Student: The target is Immunity protein 53, from Bacteroidota, possibly just one domain of it.

Target sequence: MNQGTEERLKEYSWHDCPVYSFKFDDNFSLDIDYILEWKLEKGNSYKYLIAPASLEFIEVTALKINIETSFVNGFEIDRIEYSNGTWGIYLQEGKIEFKAKDFLQKIRKDPIWKTNQFLSEIERN

Starting nanobody sequence: EVQLVESGGGLVRAGGSLRLSCAASLRGLKGVRIILGWFRQDPGKEREFVAAIKRGGDSTSYPDSVKGRFTISKDNARNAVYLQMNNLKPEDTAVYYCAVHVQPRGSDDGYHYWGQGTQVTVSS

Folding the sequences together gives this model.
């Protein structure tokens, strides 16, 4: 039994986080640019504190992926929903639905401040 | 394509509360990241940031001057943005503007659309 999943979810906000890879092995995982903080700067421009992160889902079953894109740039998370072991990852480009026991997110590098919500390939690796 | 209409301003005594509303039509905005917000301005002064919320999720940002007293919220079903202002002080007197910040994906720069403003006056 996975205690505290809903409580731990409250610590996260995935809106606008770019997704740049999906991985299917023992777990289902996404590599994302995770936005830890944002604020208004002088000149009415926003800045974002971003780190590359791995978002993993444990014991995934009933996986459905429905994604269609008309853009060459990557996918971005709109929101992630959870209810009684059922997960929905909503993207502007589509939807990923599945059952999973739990999730884990790991930050892979120290965060950096950016003027947009997107890391370069070098900044991710 | 962006239309912003504020309401809810008025006169209130210090220590009181007021709730501002903004009807925000965002039709035609695709491929952009959107932040909803409130700013305020006294005559002859620069516009001051008051509150912001991402269109998706519940992530917010406030300056220290209003933190703990003001709360921004949104109602997706009504296409509305709100500012709940509690424990109001005379220095909160200003014209309050609803704002929508738009940043195209992949751009380093964004820009604001502004409403016409609503007057808030806090008396002693």
């Amino acid at each position: 039994m996975n205690q505290g999943t809903e409580e731990r979810l409250k610590e996260y906000s995935w809106h606008d986080c770019p997704v740049y890879s999906f991985k299917f092995d023992d777990n289902f995982s996404l590599d994302i640019d995770y936005i830890l903080e944002w604020k208004l700067e002088k000149g009415n421009s926003y800045k974002y504190l971003i780190a590359p992160a791995s978002l993993e889902f444990i014991e995934v079953t009933a996986l459905k992926i429905n994604i269609e894109t008309s853009f060459v740039n990557g996918f971005e998370i709109d929101r992630i929903e959870y209810s009684n072991g059922t997960w929905g990852i909503y993207l502007q480009e589509g939807k990923i639905e599945f059952k999973a026991k739990d999730f884990l997110q790991k930050i892979r590098k120290d965060p950096i401040w950016k003027t947009n919500q997107f890391l370069s390939e070098i900044e991710r690796n | 394509e962006v239309q912003l209409v504020e309401s809810g301003g008025g006169l209130v005594r210090a220590g009181g509360s007021l709730r501002l509303s903004c009807a925000a039509s965002l039709r035609g905005l695709k491929g952009v990241r959107i932040i909803l917000g409130w700013f305020r301005q006294d005559p002859g002064k620069e516009r001051e940031f008051v509150a912001a919320i991402k269109r998706g999720g519940d992530s917010t940002s406030y300056p220290d001057s209003v933190k703990g007293r003001f709360t921004i919220s949104k109602d997706n079903a009504r296409n509305a943005v709100y500012l709940q202002m509690n424990n109001l002080k005379p220095e909160d007197t200003a014209v309050y503007y609803c704002a929508v910040h738009v940043q195209p994906r992949g751009s380093d720069d964004g820009y604001h659309y502004w409403g016409q403003g609503t007057q808030v006056t806090v008396s002693s």

Tutor: The structures here are computed, not measured, so every effect on binding is a prediction.

Student: Numbering each chain sequentially, does R105T in the nanobody's CDR3 make the association less stable?

Tutor: Yes, it is predicted to be less stable. R105 forms salt bridges with the target's E76 and E93, and with threonine no reliable binding pose emerges. A short, neutral side chain presumably cannot replace an arginine reaching into that acidic patch.

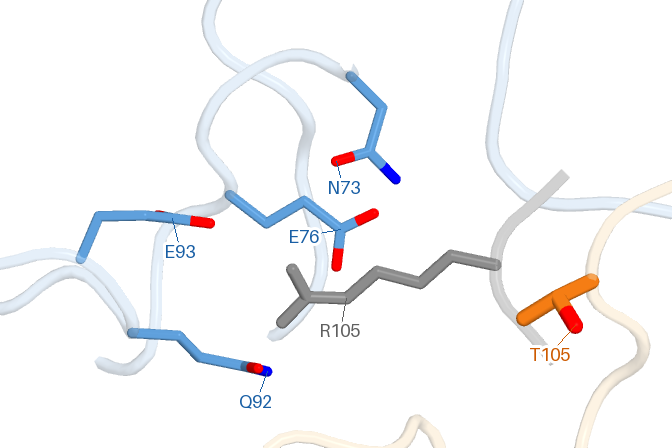
R105T, laid onto the earlier design's pose near target N73, E76, Q92 and E93, with the old side chain gray, the new one orange and target residues blue. These views use one predicted model apiece and draw its polar contacts as dashes; the discussion ignores those that don't recur across predictions.

Student: Would G106A/D108T, both in CDR3, outcompete the running best?

Tutor: Plausibly not; the predictions look evenly matched. A106 only grazes the target's N73, and T108 rests against target N116 where D108 made a hydrogen bond. The binder's G56 also loses its backbone hydrogen bond to target H15. Neither change is kept.

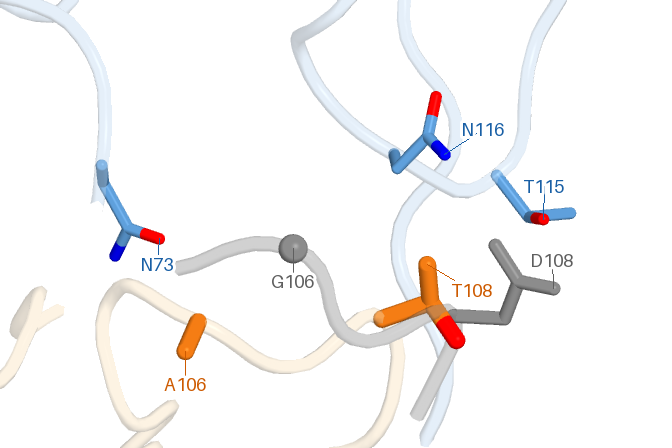
G106A/D108T near target N73, T115 and N116.

Student: Does K54Y/G106N, in CDR2 and CDR3, help or hurt?

Tutor: It is predicted to hurt. K54 lies against the target's H15 and W38, with a salt bridge to D16 and a hydrogen bond to Q117, while G106 has no consistent contact. The candidate has no trustworthy pose, and either change could be responsible.

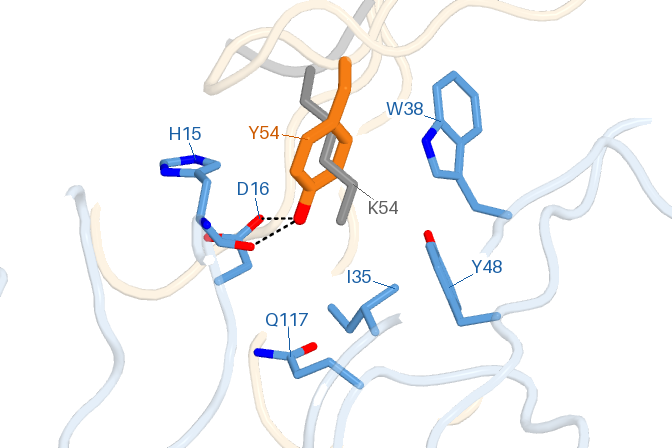
K54Y near target H15, D16, W38, Y48 and Q117.

Student: Does I35N in CDR1 destabilize the complex?

Tutor: Yes, the modelled complex is less stable, with no dependable pose. I35 nestles against the target's W38 and Y46, and a polar amide is probably a poor substitute for a hydrophobic side chain beside those rings.

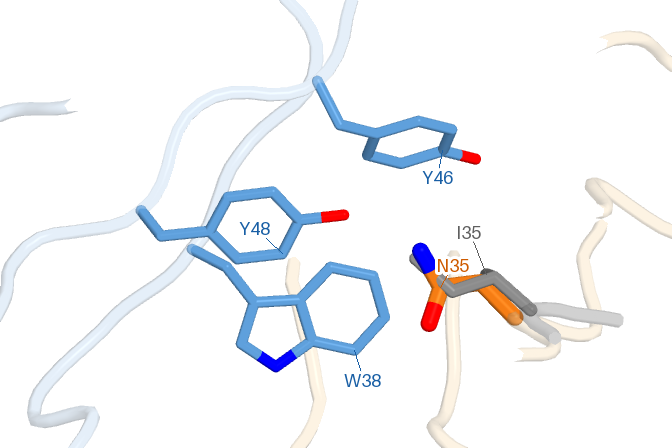
I35N near target W38, Y46 and Y48.

Student: Would S59T/R105Y, in CDR2 and CDR3, beat the running best?

Tutor: No, it would be expected to lose. S59 touches and hydrogen-bonds to the target's W38. Threonine keeps a hydroxyl but adds bulk, while tyrosine at 105 gives up the charge behind the salt bridges. The pose becomes uncertain, and the two effects cannot be separated.

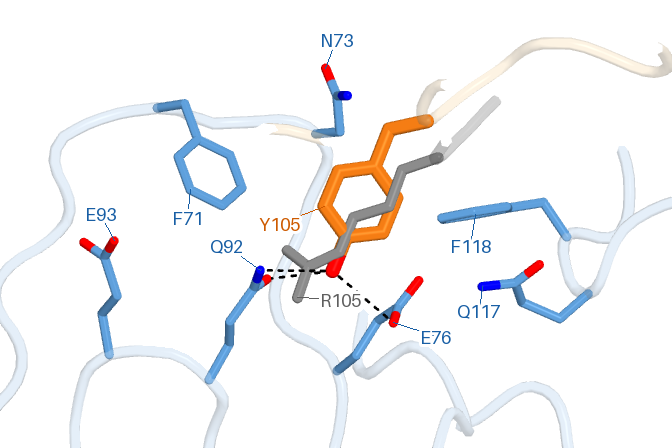
R105Y near target N73, E76, E93 and F118.

Student: Is G56Y/Q103R, again in CDR2 and CDR3, a help or a hindrance?

Tutor: A hindrance, by prediction, leaving no convincing pose. G56 hydrogen-bonds to the target's H15 through its backbone, and Q103 brushes target Y48, T115 and N116. Both replacements are larger, so crowding at either site is possible.

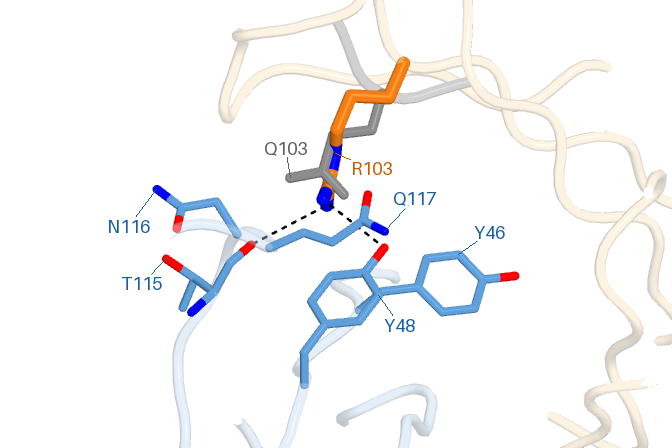
Q103R near target Y48, T115 and N116.

Student: Does I53L in CDR2, together with R105Y, loosen the association?

Tutor: Yes, the computed association is weaker, again without a settled pose. I53 hardly reaches the target's W38. Leucine could contribute, but the lost arginine is the likelier cause, since R105T alone also does harm. The starting design remains the running best.

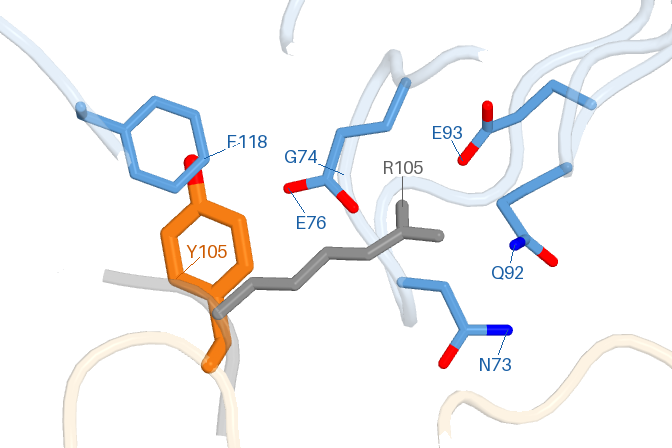
R105Y near target G74, E76, E93 and F118.

Student: Would K54F/S61I, both in CDR2, outcompete it?

Tutor: Yes, and the predicted margin is large. F54 gives up lysine's salt bridge and hydrogen bond but lies against the target's H15, D16, W38 and Y48. S61 met only target W38, whereas I61 also reaches K39, L40 and Y46. The binder's R33 trades its salt bridge with target E76 for hydrogen bonds to Y48 and Q117, and binder G56 loses its bond to H15.

Covering this aromatic surface with hydrophobic side chains seems to outweigh the polar losses, though neither change can take sole credit. The earlier K54Y candidate may differ because of its hydroxyl or its accompanying change. K54F/S61I becomes the running best.

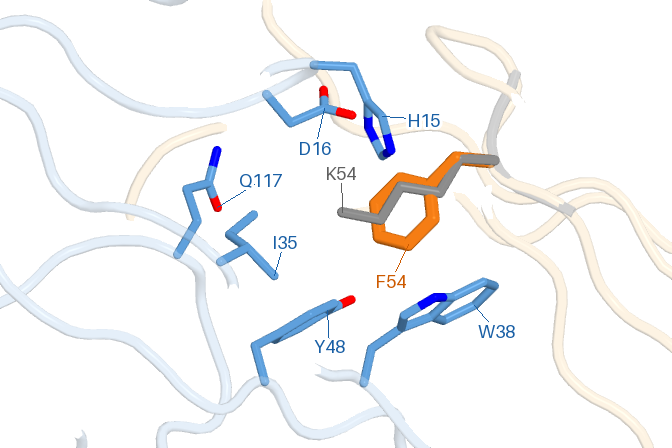
K54F near target H15, D16, W38 and Y48.

Student: Does S59L/T60F in CDR2 help or hurt?

Tutor: It hurts badly in the prediction. L59 touches the target's S13 and W38 but cannot make serine's hydrogen bond to W38. T60 only skimmed W38, and F60 finds no lasting contact. The lost bond may matter, although the bulky phenylalanine could also disturb the loop.

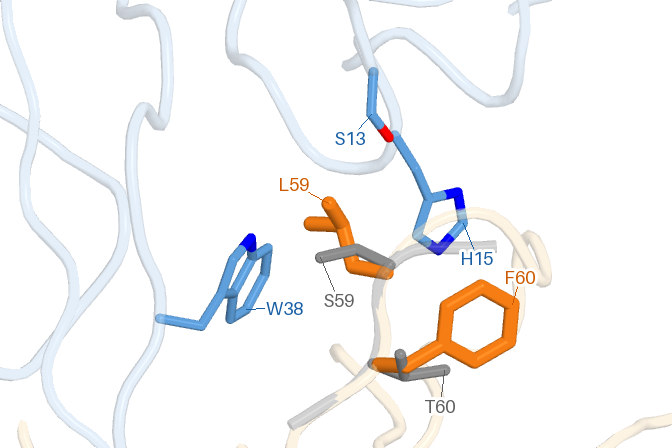
S59L/T60F near target S13, H15 and W38.

Student: Does S59G/R105P make the association less stable?

Tutor: Yes, far less stable as modelled. G59 loses the hydrogen bond to the target's W38. R105 had contacts with target G74 and F118 and a salt bridge to E76, while proline merely grazes F118. The binder's R33 regains E76 but leaves Y48. Either change, or both, could account for the drop.

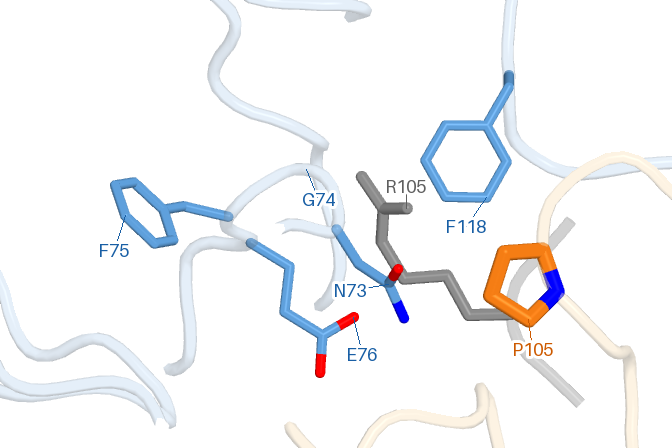
R105P near target G74, E76 and F118.

Student: Would D108P in CDR3 win against the running best?

Tutor: No, it is predicted to lose. D108 hydrogen-bonds to the target's T115 and N116, and proline keeps only faint contact with N116. Since the candidate with threonine here held level, the cost may reflect losing a polar side chain or constraining the backbone, more than losing the charge.

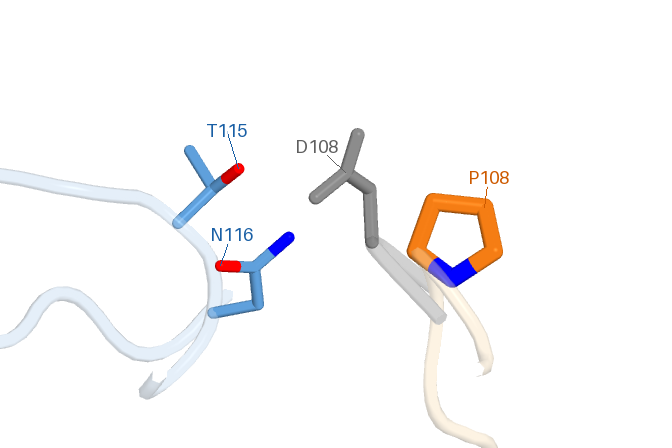
D108P near target T115 and N116.

Student: Does K30T/H112F, in CDR1 and CDR3, help or hurt?

Tutor: Neither, as predicted. K30 has no regular contact, and T30 just brushes the target's Q92. F112 keeps histidine's contact with target N44 and adds Y46, but the binder's framework F39 loses touch with N44. These small shifts may cancel, and the pair is not kept.

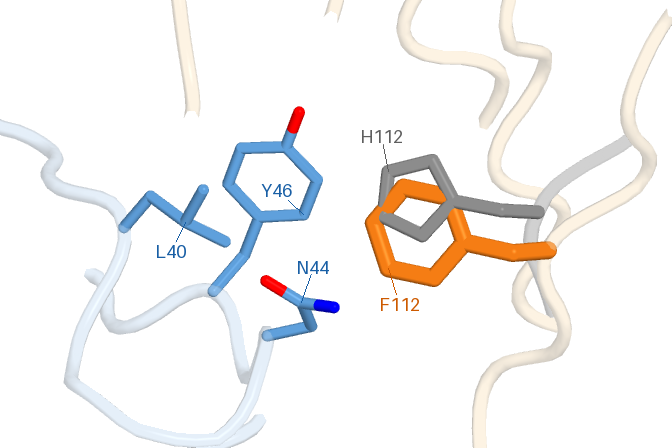
H112F near target L40, N44 and Y46.

Student: Does G31Y in CDR1 destabilize the complex?

Tutor: No, the predicted complex is more stable. Glycine scarcely met the target's Q92, whereas Y31 lies against F71 and Q92 and makes a backbone hydrogen bond to Q92. The binder's R33 gains a hydrogen bond to the backbone of target D16, and binder Q103 meets N116, though F54 slips off D16. The ring probably covers surface that glycine left bare. G31Y joins the running best.

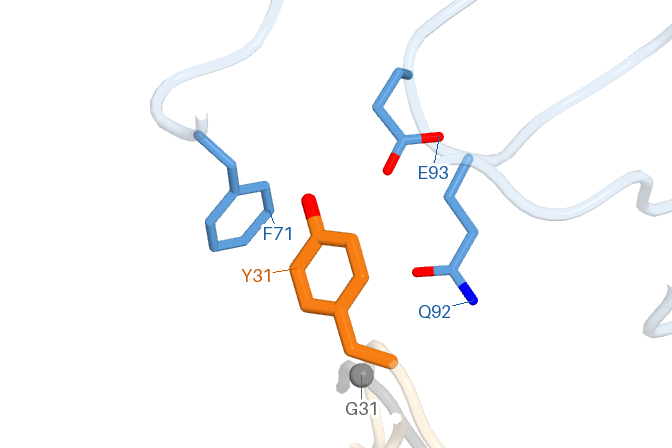
G31Y near target F71, Q92 and E93.

Student: Would I53V/Y111S, in CDR2 and CDR3, outcompete that design?

Tutor: Yes, by a wide predicted margin, which the changed residues' own contacts do not explain. Position 53 only skims the target's W38 before and after, and 111 has no steady contact either way. Elsewhere, the binder's Y31 now touches target N73 and R105 hydrogen-bonds to N73's backbone, while Q103 loses its contact with target N116. The smaller side chains may let the loops settle differently. Both changes are carried forward.

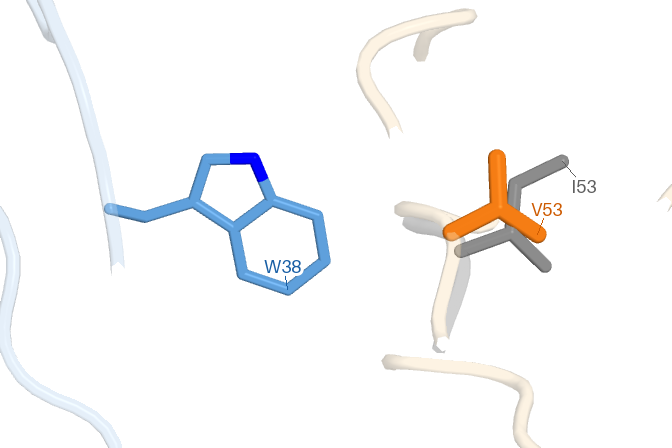
I53V near target W38.

Student: Does Y31G, restoring the glycine, help or hurt?

Tutor: It is predicted to hurt greatly. The contacts with the target's N73 and Q92 vanish, including the hydrogen bond. The binder's R105 gains contact with target F118 but loses its salt bridge to E93. This single reversal suggests that the tyrosine anchors this part of the interface, so Y31 stays.

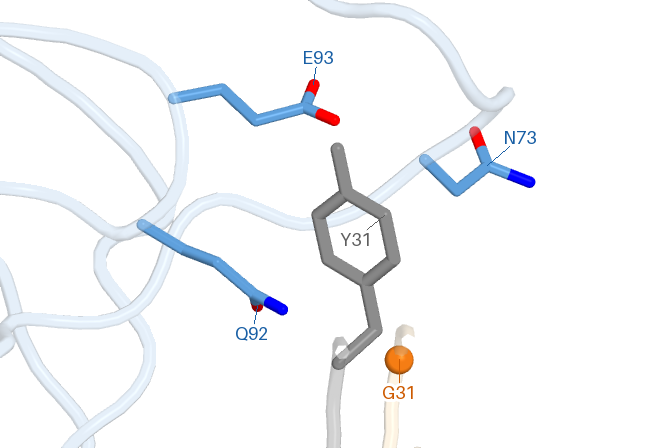
Y31G near target N73, Q92 and E93.

Student: Does R33W/G57K, in CDR1 and CDR2, weaken the association?

Tutor: Yes, the computed association is much weaker. R33 hydrogen-bonds to the backbone of the target's D16 and lies against D16, Y48 and Q117. W33 gives up that bond and Y48, but reaches N116 and F118 and hydrogen-bonds to E76. K57 presses on target H15, which glycine only brushed. Meanwhile, the binder's Y31 loses target N73, F54 loses H15, and Q103 loses a hydrogen bond to Y48. The added bulk, from either change, may displace well-fitted neighbors.

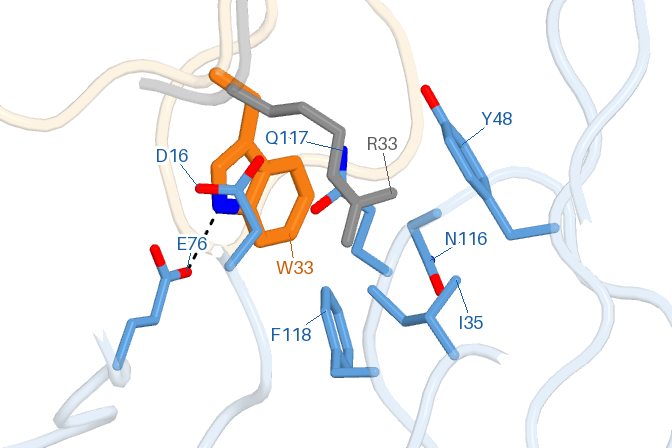
R33W near target D16, Y48, E76, Q117 and F118.

Student: Which design is best overall?

Tutor: The one carrying G31Y/I53V/K54F/S61I/Y111S. It is predicted to bind far better than the start, with a confidently modelled interface.

Final sequence: EVQLVESGGGLVRAGGSLRLSCAASLRGLKYVRIILGWFRQDPGKEREFVAAVFRGGDSTIYPDSVKGRFTISKDNARNAVYLQMNNLKPEDTAVYYCAVHVQPRGSDDGSHYWGQGTQVTVSS

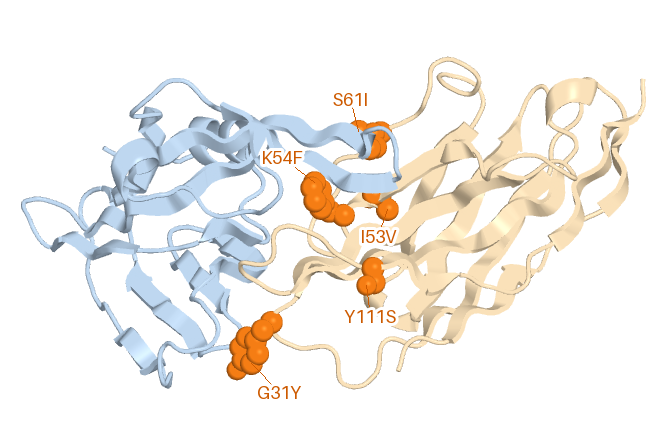
The whole final complex, with the target pale blue, the binder pale orange and the side chains that differ from the start as orange spheres.

Student: What does this target want from a binder?

Tutor: The predictions favor hydrophobic cover for the target's W38, Y46 and Y48, supplied by the binder's I35, A52, F54 and I61, with framework F39 and F49 against target L40. They also favor a tyrosine at binder position 31, beside target N73 and Q92.

Around that core, they favor well-placed polar groups on the binder: arginine at 105 for target E76 and E93, and a hydrogen-bonding side chain at 108 for T115 and N116. Keeping the binder's R33 near target D16 and its S59 on W38 looks prudent, though both were only changed in pairs. The smaller V53 and S111 are favored together, for uncertain reasons.

The predictions argue against a polar residue at binder position 35, glycine at 31, proline at 108 and losing the arginine at 105. They also caution against adding bulk that wins new contacts at the expense of established ones.